# Side-chain preferences of a minibinder against an actinomycete ATP-binding protein

The target was an ATP-binding protein from Actinomycetota.

Target sequence: MTAYNGGHQIRLTIPAKAEYIALGRLALAGLVGLRGLSDETLADLKLALTEACSNSVRHAYPGREGTVEILYELHDDRLAIEVADDGKGFDPDEESPNGNGELTEGGLGIAIIRSIVDDLELGPQDHGSGSRLRFVKRLAPPE

Starting binder sequence: SVDEEIEREQQRFLQRMYRRYERALEERGVDSDEGGEAVAAELKEEIYEDLQELFQRIERIRQQ

The predicted pose of the binder on its target:
């Protein structure tokens, strides 16, 4: 069955502040609670969400306040999560090493997400300014 | 539809959780992810109760 039959799209908008990231994790746990996910899978999803939100919190709104939108797409065979902001936008240079072999903070976060999810897309927002990051984790079929 | 009803119940759950969380953050003056996680842990029992009610509502909707 496709997302059309079993997909749910739930949106959470939070202030772009570090103390609100845990709310995104809490919402994730609540929304997937009927899916019977392993502790490891849930932990991976929480880590990916945390790194995605941290990018927006740290980089999108220098000197000003903003929001982060989290879209949870619940499908029978996968969870897709999209994190978007309307801040200063995507900066591809943030993924470059700094010069002593260390990744920048943004690049380290992206590398972490990439290592634990099944698919990752990132880039500018389709409308207006800002960036979006979308990741997918494949799930066992629900019972 | 069943899917739309479930989505509506999930959205209501998120709105209640957000209000509880925001109130607790304001009362504590928290400004970090670690502090936010501590707030989430303190609210765990209230959230667990709301979550059990959500699951029961979803189950009833699916049995229609």
């Amino acid at each position: 069955m496709t997302a059309y039959n079993g997909g749910h799209q739930i949106r959470l908008t939070i202030p772009a502040k570090a103390e609100y990231i845990a709310l995104g994790r809490l919402a994730l746990a609540g929304l997937v609670g009927l899916r019977g996910l392993s502790d490891e899978t849930l932990a991976d999803l929480k880590l990916a969400l945390t790194e995605a939100c941290s990018n927006s919190v740290r980089h999108a709104y220098p000197g000003r306040e903003g929001t982060v939108e989290i879209l949870y797409e619940l499908h029978d065979d996968r969870l897709a999560i999209e994190v978007a902001d309307d801040g200063k936008g995507f900066d591809p240079d943030e993924e470059s090493p700094n010069g002593n072999g260390e990744l920048t903070e943004g690049g380290l976060g992206i590398a972490i997400i990439r290592s634990i999810v099944d698919d990752l897309e990132l880039g500018p927002q389709d409308h207006g300014s800002g960036s979006r990051l979308r990741f997918v984790k494949r799930l066992a079929p629900p019972e | 539809s069943v899917d739309e009803e479930i989505e509506r119940e999930q959205q209501r759950f998120l709105q209640r959780m957000y209000r509880r969380y925001e109130r607790a953050l304001e009362e504590r003056g928290v400004d970090s992810d670690e502090g936010g996680e501590a707030v989430a842990a303190e609210l765990k029992e209230e959230i667990y109760e709301d979550l059990q009610e959500l699951f029961q509502r979803i189950e009833r909707i699916r049995q229609q």

All structures and binding effects reported here were predicted, and none was measured.

## The central patch and the binder's loop

Trial 1 changed binder Tyr18 to Val, Val30 to Arg and Arg62 to Gly. Tyr18, on the first helix, had rested against target Leu12, Ile14 and Leu23, while loop residue Val30 grazed target Glu19 and Arg62 grazed target Leu34. The mutations were predicted to render the binder more potent, and this variant became the current lead. Val18 made only glancing contact and the other two made none that lasted, but the binder shifted, bringing its Leu14 and Met17 onto target Leu12. This reseating may explain the gain.

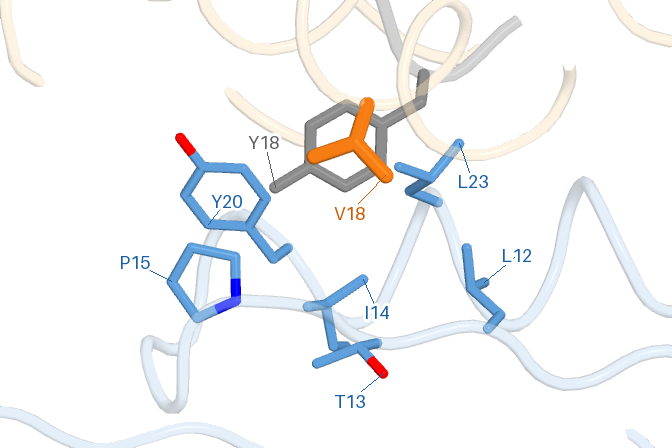
Binder Tyr18 to Val near target Leu12, Ile14 and Leu23, with the old side chain gray, the new one orange and target residues blue. Throughout, dashed lines are the polar contacts of just the one model drawn; a bond that most other predictions lack is treated as absent in the text.

Trial 2 changed Tyr21 to Arg, Glu22 to Leu and Tyr48 to Phe. Tyr21 had hydrogen-bonded to the backbone of target Glu19 and covered target Tyr20 and Leu23; Glu22 met target Tyr20, and Tyr48 target Ala29 and Gly30. Introducing the mutations greatly decreased predicted affinity. No reliable binding arrangement emerged, plausibly because charged arginine could not replace the ring of Tyr21.

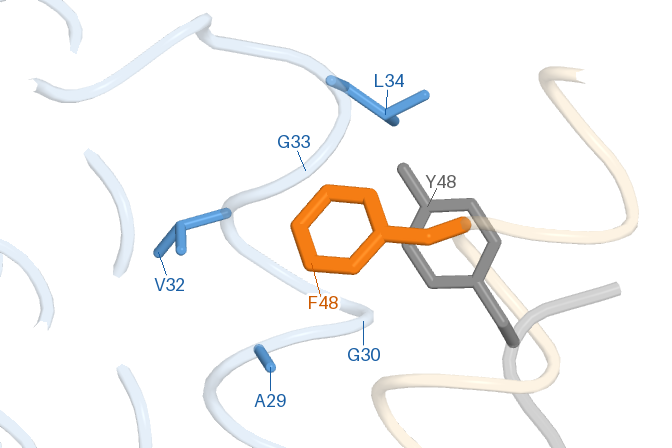
Binder Tyr48 to Phe, overlaid on the earlier pose, near target Ala29 and Gly30.

Trial 3 changed only Ile47 to Phe, where the second helix leaned on target Leu26. Placed in the current lead, it shifted modelled binding unfavorably. The ring reached target Leu23 as well as Leu26, but binder Met17 lost target Leu12, suggesting that the added bulk disturbed neighboring packing.

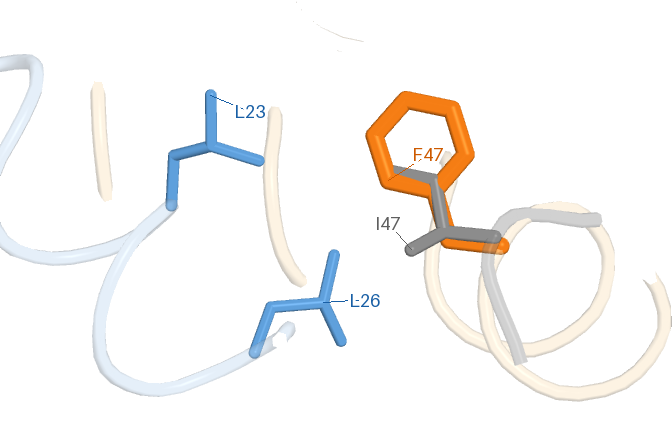
Binder Ile47 to Phe beside target Leu23 and Leu26.

Trial 4 changed Gln10 to Arg, Met17 to Ile and Glu45 to Pro. Gln10 had touched target Ile10 and hydrogen-bonded to the target backbone at Gln9 and Arg11; Met17 lay against target Leu12 and Leu23, and Glu45 had no lasting contact. With these introduced, computed affinity fell sharply. Arg10 kept only the bond to target Gln9, and Ile17 scarcely reached target Leu23. Proline, lacking a backbone amide hydrogen, may also have destabilized the second helix.

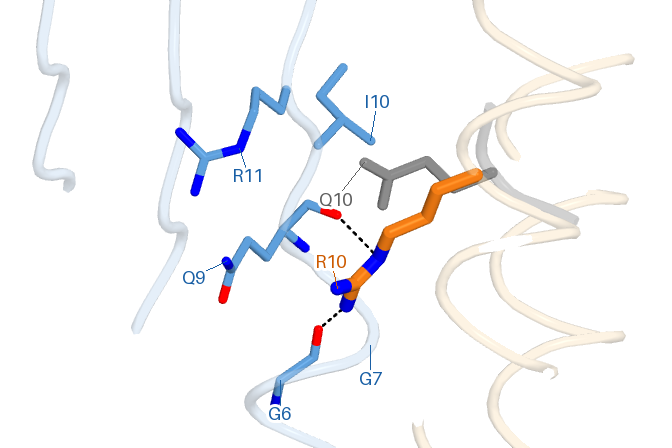
Binder Gln10 to Arg beside target Gln9, Ile10 and Arg11.

Trial 5 returned Arg30 to Val in the loop, where arginine had made no stable contact. Predicted affinity came out higher, and the mutation joined the current lead. Val30 merely brushed target Glu19, but binder Val18 settled on target Leu23, binder Glu22 hydrogen-bonded to target Tyr20, and binder Asp33 regained a salt bridge to target Arg25. The loop probably acted by positioning its neighbors.

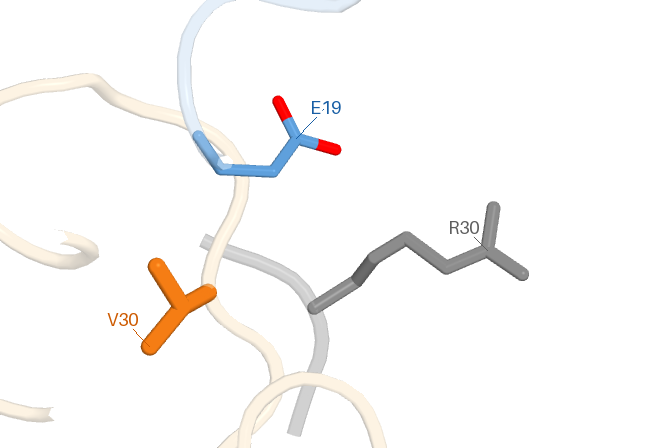
Binder Arg30 to Val near target Glu19.

## Along the target helix

Trial 6 changed Val18 to Phe, Tyr21 to Trp and Ala40 to Leu. Val18 had touched target Leu23, Tyr21 target Glu19, Tyr20 and Leu23, and Ala40 target Ala22 and Leu26. Together they rendered the modelled binder far less potent. Phe18 added target Pro15 and Tyr20, but Trp21 left target Leu23 while keeping its backbone bond, and Leu40 made only faint contact. The combined bulk may have prevented close seating.

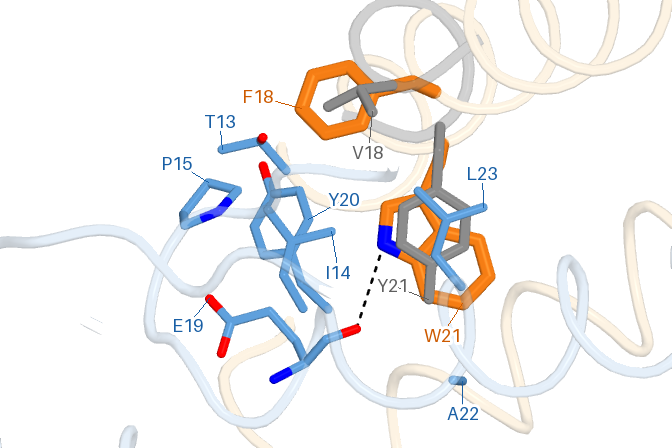
Binder Val18 to Phe and Tyr21 to Trp near target Pro15, Glu19, Tyr20 and Leu23.

Trial 7 changed Glu7 to Gln, Lys44 to Val and Ile47 to Tyr. Glu7 had formed a salt bridge with target Arg11, and the others rested on target Leu26. Introducing them decreased expected affinity severely. The binder could not be placed with confidence, so the lost charge and altered packing around target Leu26 remained only possible causes.

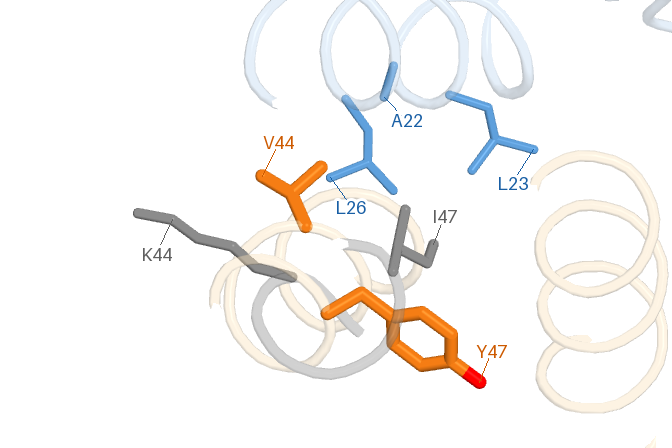
Binder Lys44 to Val and Ile47 to Tyr near target Ala22, Leu23 and Leu26.

Trial 8 changed Asp33 to Glu, where the second helix touched target Ala18 and paired with target Arg25. In the current lead, this left predicted binding about where it was, and it was not retained. Glu33 kept both interactions, although some contacts on the first helix lapsed. Preserving the negative charge apparently sufficed.

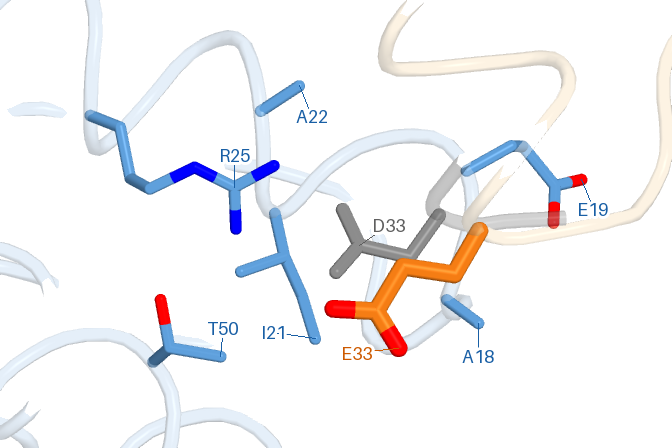
Binder Asp33 to Glu beside target Ala18 and Arg25.

## The target strand and the adjoining helix end

Trial 9 changed Gln10 to His, Asp31 to Ile and Glu59 to Asp. Gln10 had bonded to the target strand at Gln9 and Arg11, Asp31 grazed target Glu19, and Glu59 had no steady partner. With these introduced, predicted affinity fell. His10 touched target Ile10 and Arg11 but lost the Gln9 bond, and binder Gln11 lost its own bond to the strand. Weaker attachment there was a likely cause.

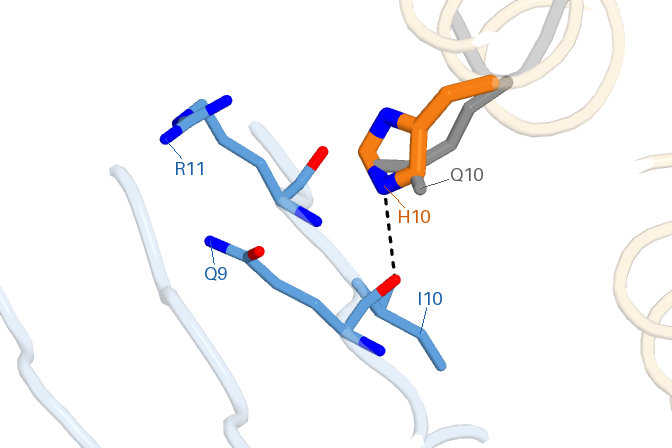
Binder Gln10 to His beside target Gln9, Ile10 and Arg11.

Trial 10 changed Gln10 to Phe, Leu51 to Gln and Gly62 to Arg. Gln10 had held the same strand, Leu51 lay on target Gly30, and Gly62 made no lasting contact. Computed affinity emerged higher, and all three entered the current lead. The binder shifted, setting Phe10 among target His8, Ile10, Leu31 and Leu74, and binder Asp3, Ile6 and Glu7 against target His8. Gln51 hydrogen-bonded to the backbone of target Gly30, while Arg62 grazed target His8. An aromatic ring plausibly suited this largely nonpolar patch, though its contribution was not isolated.

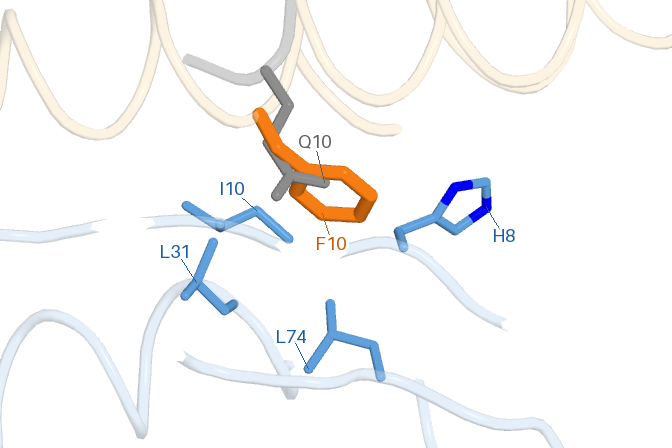
Binder Gln10 to Phe, with the old binder overlaid on the new pose, among target His8, Ile10, Leu31 and Leu74.

Trial 11 changed Phe13 to Val, Asp31 to Pro and Phe55 to Tyr. Phe13 had covered target Gly30 and Leu31, Asp31 skimmed target Ala18 and Glu19, and Phe55 met target Leu34. The set rendered the binder less potent in prediction. Tyr55 added a hydrogen bond to the backbone of target Leu31, but Val13 lost touch with the target, perhaps being too short to span the gap.

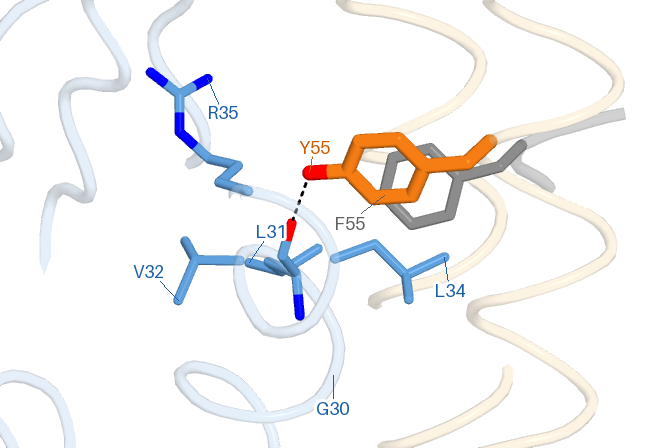
Binder Phe55 to Tyr beside target Leu31 and Leu34.

Trial 12 changed Glu7 to Asp, Phe13 to Ala and Leu25 to Ile. Glu7 had engaged target His8 and the backbone of target Gln9, Phe13 target Gly30 and Leu31, and Leu25 target Glu19 and Tyr20. Introducing them decreased modelled affinity. Asp7 traded its backbone bond for one to target His8, Ile25 kept the same partners, and Ala13 had none. This again suggested, without proving, that binder position 13 needed a large side chain.

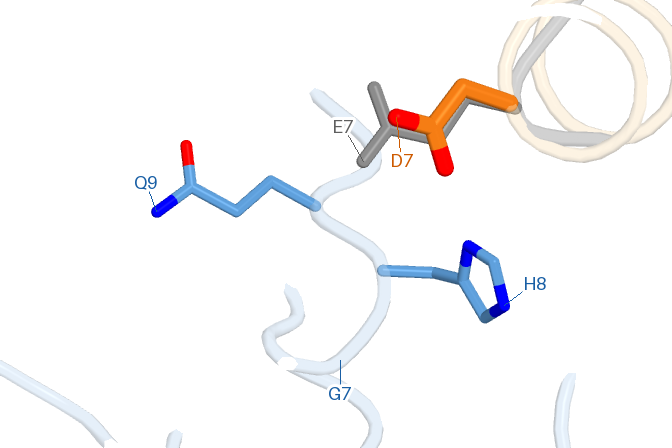
Binder Glu7 to Asp beside target His8 and Gln9.

## The second helix and the interface rim

Trial 13 changed Asp31 to Tyr, Ala40 to Leu and Ile47 to Val. Asp31 had skimmed target Ala18 and Glu19, and the others pressed on target Leu26. Placed in the current lead, they shifted predicted binding very unfavorably. Leu40 added target Ala22, Val47 hardly reached target Leu26, and binder Phe10 lost target His8 and Leu74. Redistributing bulk along the second helix may have unsettled the wider interface.

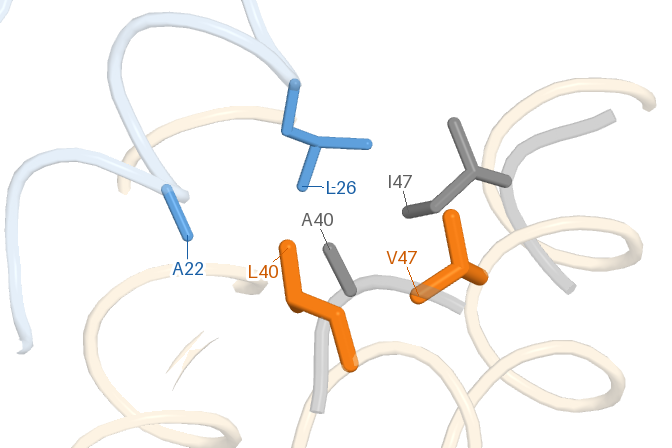
Binder Ala40 to Leu and Ile47 to Val beside target Ala22 and Leu26.

Trial 14 changed Asp3 to Val, where the start of the first helix met target His8. With it introduced, computed affinity held roughly steady, and the current lead stood. Val3 made the same contact, which apparently did not depend on charge.

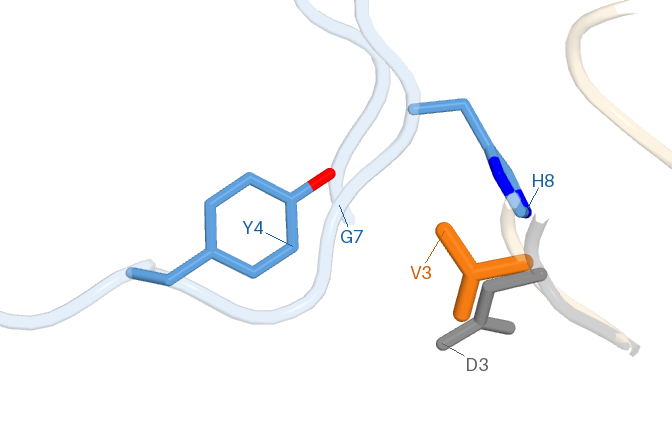
Binder Asp3 to Val near target Tyr4, Gly7 and His8.

Trial 15 changed Gly36 to Tyr, where the second helix lightly touched target Glu19 and Ala22. Predicted affinity came out far lower. Tyr36 lay against target Ala18 and Glu19, but binder Leu25 lost target Tyr20 and binder Asp33 lost its salt bridge to target Arg25. The ring probably wedged into a gap that suited glycine.

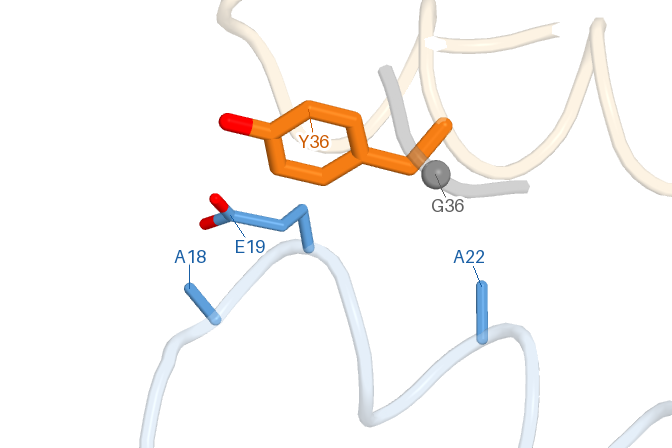
Binder Gly36 to Tyr beside target Ala18, Glu19 and Ala22.

Trial 16 changed Phe13 to Tyr, Val18 to Phe and Asp33 to Glu. Phe13 had covered target Gly30 and Leu31, Val18 grazed target Leu12 and Leu23, and Asp33 paired with target Arg25. The mutations rendered the modelled binder neither more nor less potent, and were not retained. Phe18 spread over target Ile14, Pro15, Tyr20 and Leu23, whereas Tyr13 kept only target Gly30 and Glu33 lost the salt bridge. Gains and losses may have cancelled.

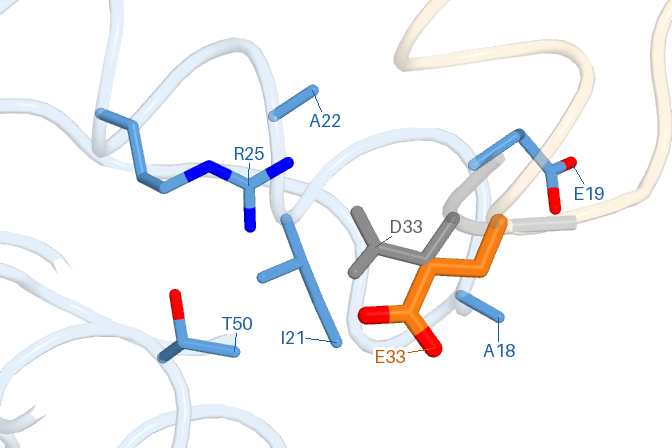
Binder Asp33 to Glu near target Ala18 and Arg25.

## The interface as a whole

The best design was that of trial 10, predicted to bind far better than the start. It differed from the start by Gln10 to Phe, Tyr18 to Val and Leu51 to Gln.

Final binder sequence: SVDEEIEREFQRFLQRMVRRYERALEERGVDSDEGGEAVAAELKEEIYEDQQELFQRIERIRQQ

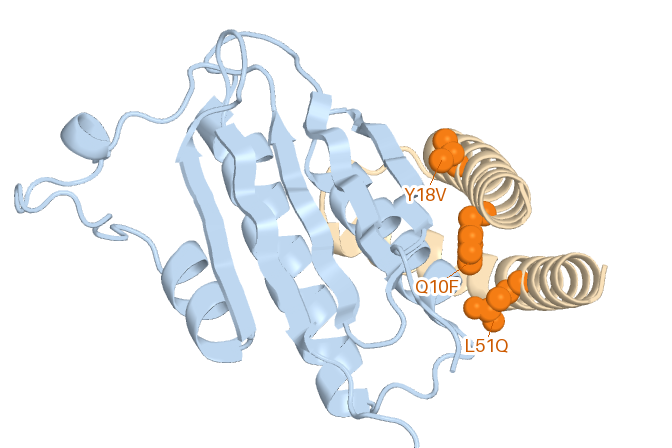
The final complex, with the target pale blue, the binder pale orange and side chains differing from the start as orange spheres.

The predictions favored a nonpolar face along the binder's first helix: aromatic rings at positions 10 and 13 near target Leu31, Leu14 and Met17 over target Ala27, and Tyr21 combining packing with a bond to the backbone of target Glu19. Position 18 accepted valine or, alongside other mutations, phenylalanine. On the second helix, the favored design offered acidic residues at 33 and 37 to target Arg25, Ala40 and Ile47 to target Leu26, Gln51 to the backbone of target Gly30, and Phe55 to target Leu34.

Single mutations argued against arginine at binder position 30, tyrosine at 36 and phenylalanine at 47. Combined mutations argued, less certainly, against shrinking Phe13, replacing Tyr21, enlarging Ala40 or placing proline within the second helix. Added bulk tended not to improve predicted binding when it displaced existing contacts.